# Antibody design against Enhancer of rudimentary homolog

The target is Enhancer of rudimentary homolog from the mojavensis species complex.

Target sequence: MPHIIVLLQSTHHWASRTYLEYESIDDCMDALCRIFEGFMRLKNLYVDNKNYLLELFNFLDTLEDISCVVMQGDSNMYTPHNKLWIKEQLFLRLDRLDCDGMGY

Starting Fv, numbered sequentially along each chain: VH: QVQLLQGGAGLLKPSETLSLTCAVYGGSSRIDLWSWIRQPPGKGLEWIGEIILSILITYNPSLESRISISVDTSKNQVFLRVRFVTAADTAVYFCSGVKLRSNPDDRDEIWGQGTMVTVSS VL: DIVMTQSPLSLPVTPGEPASISCRSSQSLLNSNGNNYLVWYLQKPGQAPHLLIYLASRRASGVPGRFSGSGSGTDFTLKISRVEVEDVGVYYCMQYRIIPPTFGQGTKLEIK

Computed backbone of the complex, before any changes:
């Protein structure tokens, strides 16, 4: 059972809906960053390091919808979370990697 | 060398669904950006849509109600479906692909050979 | 949609002569990052298009040095310093700054 499932819709068209499964919130946040960076590079867009988080959040805002469900403990039940929660988790993840986890 | 090989039915009646495939041949390279483009006979090019990282789909707004693009990552294939075709959908249909590279300044874009699709009147 | 306008639409040349193709967009293709989101393609007879130039001025892998792209904002030029017989075909510009990407009408380069 995945720990987190992301529900994503790229455009207004229903056929652009998909889902992504991850084994941890950290893995999910890292994957969302990789999707953003891959999108930018494939589109020949450059990400300004000084504005990385702002540009990441703007990217998420271009999607028609993004949300997730997170497993409650070890149960088969999931708690839903919206885009704002996802942005908060991305902020926390990136802050840990930049401020506290620089020793990799 | 890596190539894109296209398949699918080329002759349709009005109101049928066009189904085309495009697959990687001559290597195991993963395509990270798939696009579909069409060219009516003797005319210019029209972008149909794209799928990025098998996740992010964007369609040309003029066609979006009738089209779908999907990927089979296990087979390195992309698909195009166009519902309710008319004679206006008669064209050569191309797929194209871009692979993410470790060198950010490299860009290599490969195209399939094209599939002629004719919709009878 | 951004309208892309090419000129000339037909370009007869003698091998060894230079050639120049113009492309104009209805909106600026210049991003705040300093890049122009314009592509040049060549479609040789009976073939799919292939990439020549991206970001207005960068040659794609394997493209001969006789091809160069220039311009910024709304005005762009593809130059061939010395036309070869193998360069015949239809040249398209395409913008990819704003969805949907849109193509010019094409310029048919022919040998006189």

All structures and outcomes here are computed predictions, and none has been tested experimentally.

## The heavy loops and light-chain tyrosines

Step 1 makes heavy I52F/I55L/L56D in CDR-H2. I52 rests on target F39 and K43, I55 on L8, L20 and I35, and L56 on L8, F39 and F59. Predicted binding is sharply reduced, and no reliable pose emerges. A charge among these hydrophobic residues is a plausible cause, though the swaps cannot be separated.

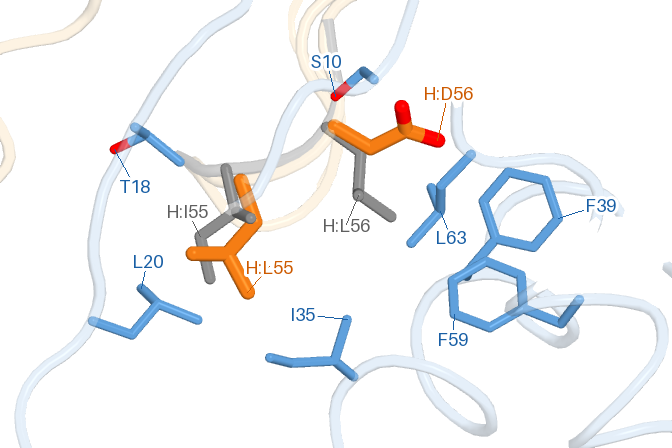
Heavy L56D/I55L overlaid on the earlier pose near target L20, I35, F39 and F59, with old side chains gray, new ones orange and target residues blue. In every panel, a dashed line is a polar contact in that particular model; the text follows the consensus of the predictions, so the two can differ.

Step 2 tries heavy I52W/L56I/R107I, changing two of those positions plus CDR-H3 R107, which hydrogen-bonds to the target L42 backbone. This is a far poorer predicted binder, with no dependable placement. Tryptophan may be too bulky, and isoleucine cannot replace arginine's bond.

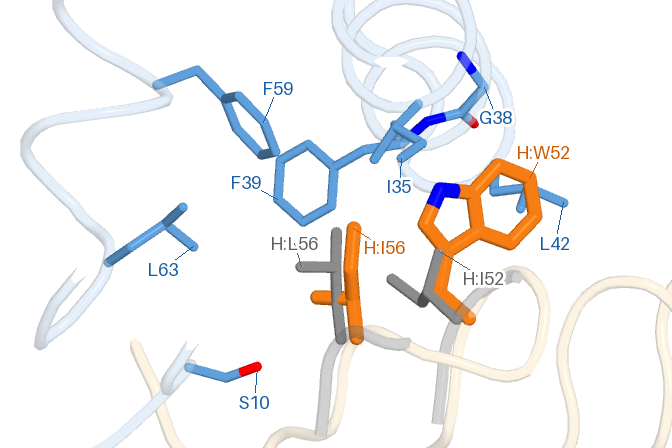
Heavy L56I/I52W overlaid on the earlier pose near target F39, L42 and F59.

Step 3 combines heavy D32K/V98W with light Y37W. Both heavy residues contact target L42, while light Y37 lies against target N44 and L45 and bonds to the N44 backbone. The set is expected to hurt badly. The pose is uncertain, but two tryptophans could crowd the site, and lysine brings positive charge toward a basic stretch.

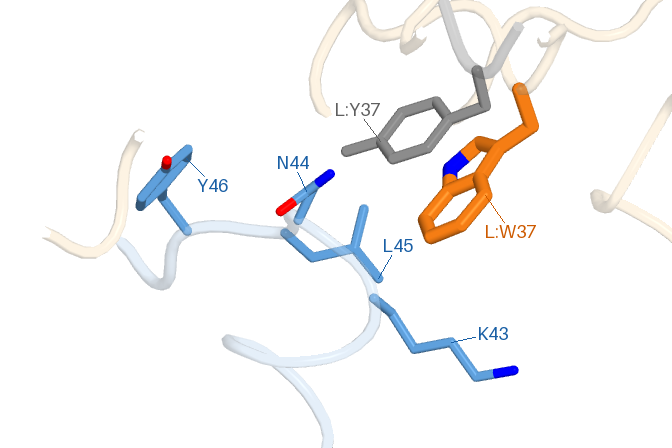
Light Y37W beside target K43, N44, L45 and Y46.

Step 4 is heavy I52T/T58L with light Y96L. Heavy I52 meets target F39 and K43, heavy T58 grazes T11, and light Y96 both touches and hydrogen-bonds to N44. Predicted binding falls steeply. Heavy T52 keeps only F39, L58 remains marginal, and light L96 has no lasting contact. The shorter side chains at heavy 52 and light 96 probably leave gaps.

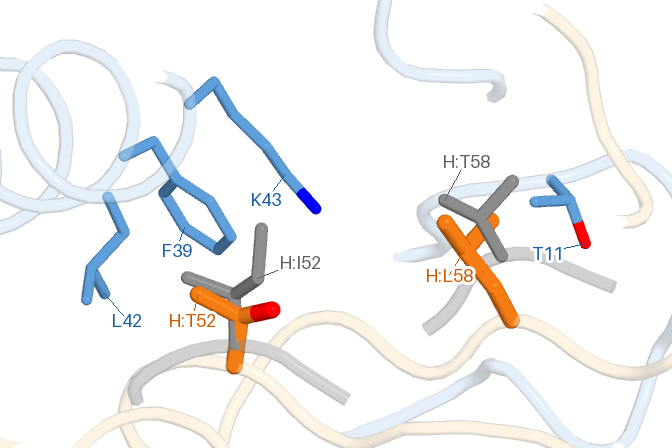
Heavy I52T/T58L near target T11, F39 and K43.

## CDR-H2 and CDR-L1

Step 5 pairs heavy I57P with light N31R/N33Y. Heavy I57 contacts target S16 and makes a backbone bond to S10. Both light asparagines skim target L45, and N33 also skims Y46. Predicted binding is improved, and this becomes the best design so far.

Light Y33 now lies against target Y46, while R31 still only brushes L45. Heavy P57 keeps S16, without the S10 bond in this model. Heavy I55 trades target L8 for T18, heavy L56 loses F39, and heavy E64 gains a bond to H12. Aromatic packing or a stiffer CDR-H2 could explain the gain.

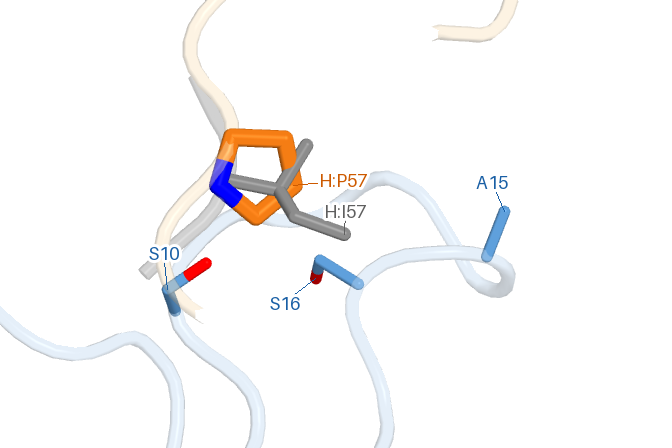
Heavy I57P beside target S10, A15 and S16.

Step 6 makes heavy I55Q/P57T with light Y33R. Heavy I55 covers target T18, L20 and I35, heavy P57 touches S16, and light Y33 meets Y46. The result is a much poorer predicted binder that finds no trustworthy pose. Polar replacements may weaken packing at both ends of the site.

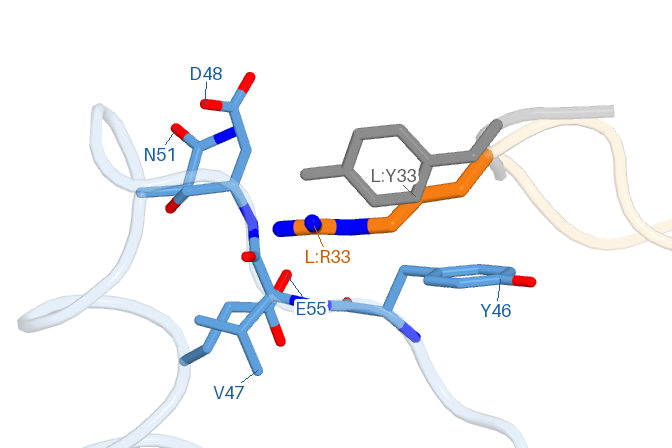
Light Y33R overlaid on the earlier pose near target Y46, D48 and E55.

Step 7 tests heavy I55V alone, trimming one carbon from the residue against target T18, L20 and I35. Predicted binding is greatly reduced. Valine retains only T18, which suggests that reaching L20 and I35 matters and hydrophobicity alone is insufficient.

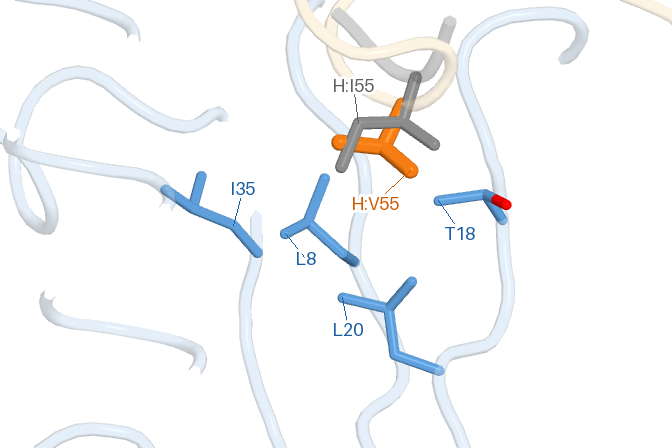
Heavy I55V facing target L8, T18, L20 and I35.

## The light-chain rim and neighboring heavy loops

Step 8 swaps a CDR-L3 residue with no consistent target contact, light I99D. The swap is expected to help and is carried forward. Aspartate just reaches target K43, while heavy E64 loses its bonds to target H12 and H13. The contacts do not explain the gain, though attraction to the lysine might.

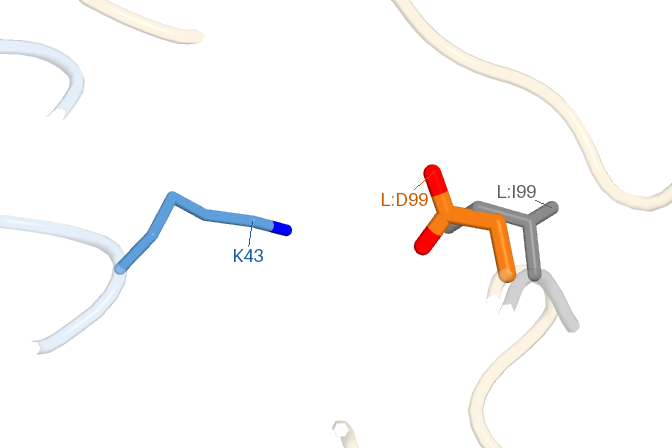
Light I99D near target K43.

Step 9 joins heavy V98L to light Y33H/L55Y. The old residues rest on target L42, Y46 and N44, respectively. Predicted binding is much reduced.

Heavy L98 hardly meets L42, light H33 leaves Y46 to graze N44, and light Y55 keeps N44. Heavy R107 loses its bond to target L42, heavy P57 loses an S10 bond it had regained, and light Y37 slips off L45. Gains, including a salt bridge from light D99 to target K43, apparently cannot offset the looser center.

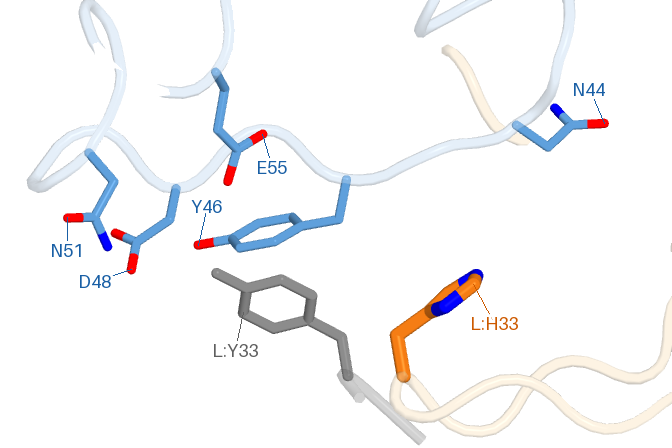
Light Y33H near target N44, Y46 and D48.

Step 10 is heavy I55R/L56V with light Y54N. Heavy I55 sits on target T18, L20 and I35, heavy L56 contacts F59, and light framework Y54 skims N44. These swaps are expected to hurt severely.

The antibody shifts to another pose. Heavy R55 bonds to the target S10 and T62 backbones and forms a salt bridge with target E64, while heavy V56 grazes T62 and light N54 makes no stable contact. The new polar bonds seem a poor trade for the hydrophobic patch.

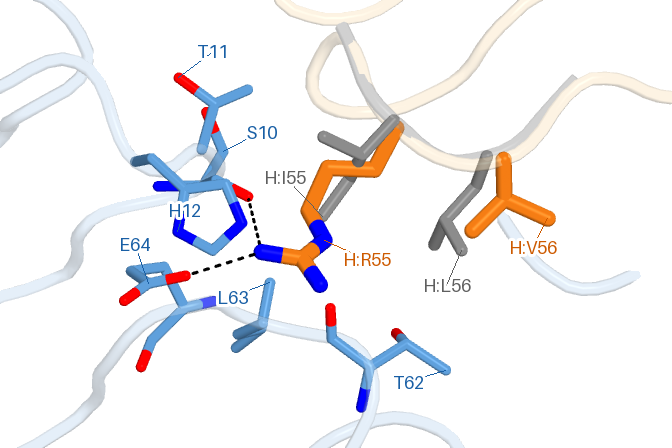
Heavy I55R/L56V near target S10, T62 and E64, with the old binder overlaid on the new pose.

## Around target R41 to Y46

Step 11 brings together heavy D32E/V98R and light Y37S. The heavy pair flanks target L42, and light Y37 covers N44 and L45 while bonding to the N44 backbone. Predicted binding drops heavily.

Heavy E32 keeps L42, and R98 bonds to its backbone and to target N44. Light S37 loses contact, however, and bonds from heavy R101, heavy R107 and light Y96 to target R41, L42 and N44, respectively, disappear. Heavy D106 and R107 gain bonds to N44, but this rearranged network probably cannot replace the original.

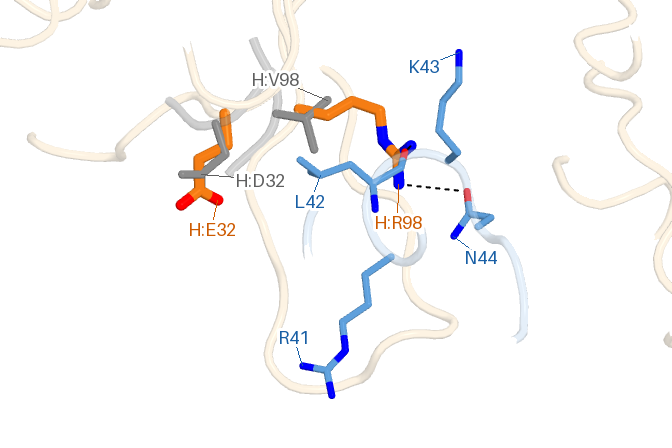
Heavy V98R/D32E around target R41, L42, K43 and N44.

Step 12 makes heavy D32E/S102D with light N35R. Heavy D32 contacts target L42, while heavy S102 and light N35 only brush R41 and Y46, respectively. This is a better predicted binder and becomes the best design so far.

Light R35 reaches the target N44 backbone and lies along Y46. Heavy D102 takes over the backbone bond to R41 from heavy R101, and E32 keeps L42. Heavy L100 gains target G38, and heavy E64 recovers its bonds to H12 and H13. Arginine's reach and acidity near R41 may both contribute. D32E appears in this step and the previous one, so its own effect is unresolved.

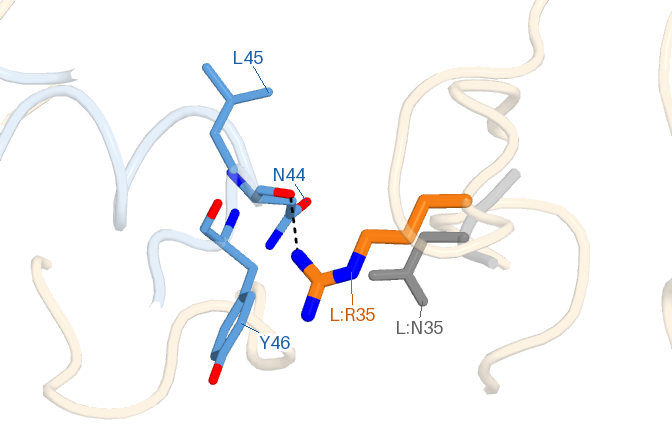
Light N35R beside target N44, L45 and Y46.

Step 13 tries heavy L53F/D105L with light Y54W. Heavy L53 lies across target I35, G38 and L42, and the other two skim N44. Predicted binding is reduced.

Heavy F53 keeps the same partners, L105 loses contact, and light W54 settles against N44. In CDR-H3, L100 loses target G38, P104 loses its bond to N44, and the R41 bond returns from D102 to R101. The swaps may disturb that loop's fit.

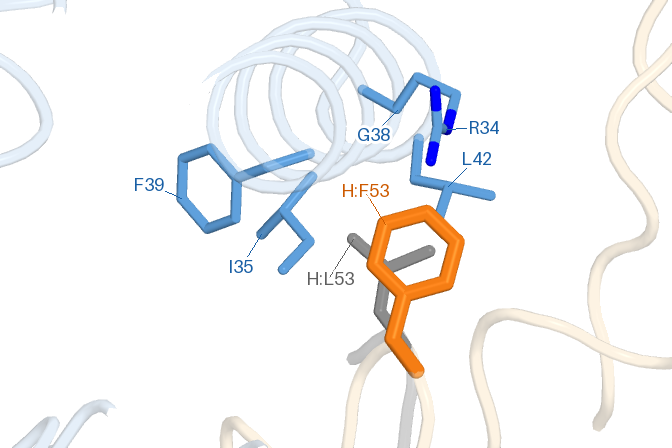
Heavy L53F beside target I35, G38 and L42.

Step 14 is the single swap light R31L, where arginine now rests against target L45. Predicted binding is essentially unchanged, and R31 stays. Leucine only grazes L45, suggesting that neither the charge nor the closer contact contributes much.

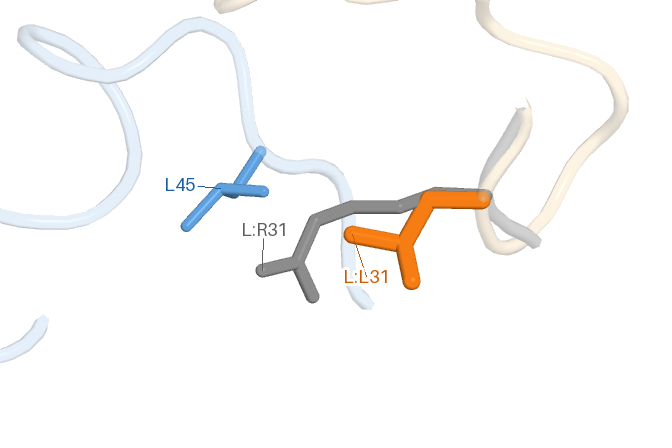
Light R31L next to target L45.

## The heavy loops along the target helix

Step 15 makes heavy L33Y/I55Y/R101Y. L33 contacts target L42, I55 covers T18, L20 and I35, and R101 brushes R41. The variant is a far poorer predicted binder.

Heavy Y33 adds packing and a hydrogen bond to target K43, Y55 loses I35, and Y101 remains marginal. Heavy V98 and R107 lose L42, and D102 loses its R41 bond. The larger rings may push neighboring residues off the helix.

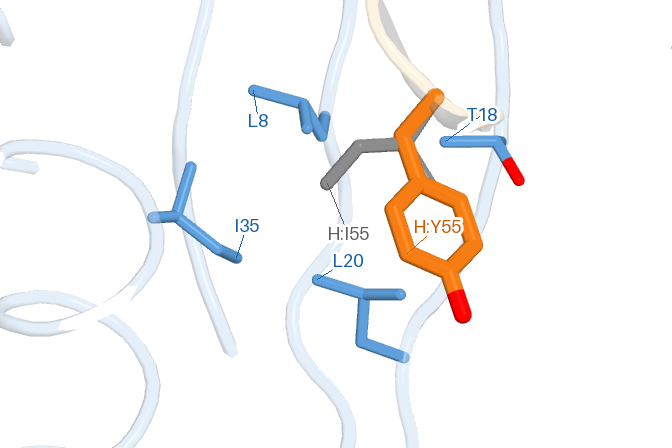
Heavy I55Y facing target L8, T18, L20 and I35.

## What the predictions favor

The best design overall comes from step 12 and carries heavy D32E/I57P/S102D and light N31R/N33Y/N35R/I99D. Its predicted binding is greatly improved over the start, and its interface is modelled with confidence.

Final sequence: VH: QVQLLQGGAGLLKPSETLSLTCAVYGGSSRIELWSWIRQPPGKGLEWIGEIILSILPTYNPSLESRISISVDTSKNQVFLRVRFVTAADTAVYFCSGVKLRDNPDDRDEIWGQGTMVTVSS VL: DIVMTQSPLSLPVTPGEPASISCRSSQSLLRSYGRNYLVWYLQKPGQAPHLLIYLASRRASGVPGRFSGSGSGTDFTLKISRVEVEDVGVYYCMQYRIDPPTFGQGTKLEIK

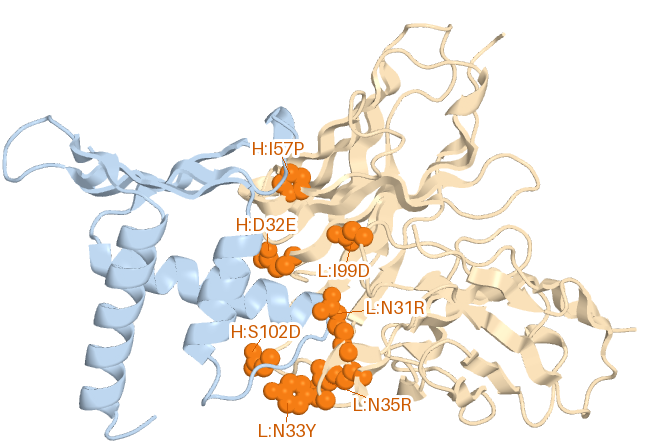
The final complex, with the target pale blue, the binder pale orange and side chains that differ from the start as orange spheres.

The predictions favor closely fitted aliphatic residues in CDR-H2: I52 against target F39 and K43, L53 against I35, G38 and L42, I55 against T18, L20 and I35, and L56 against F59. Evidence is clearest at heavy I55, where shortening alone is expected to hurt greatly. Heavy P57 is compatible with a backbone bond to target S10.

Target L42 suits a surround of heavy L33, V98 and L100, with heavy R107 bonding to its backbone. Target N44 and L45 favor tyrosines that combine packing with hydrogen bonding, light Y37 at both and Y96 at N44.

At the rim, the predictions favor acids near target R41 and K43 (heavy D102, E50 and light D99), a long donor at light 35, and tyrosine at light 33, which meets target Y46 and finally bonds to D48. Of these, only light I99D is tested alone. Light 31 tolerates arginine or leucine.

The predictions disfavor charges in the hydrophobic CDR-H2 patch, extra bulk around target L42, and removal of the tyrosines at target N44, although these lessons rest on combined swaps.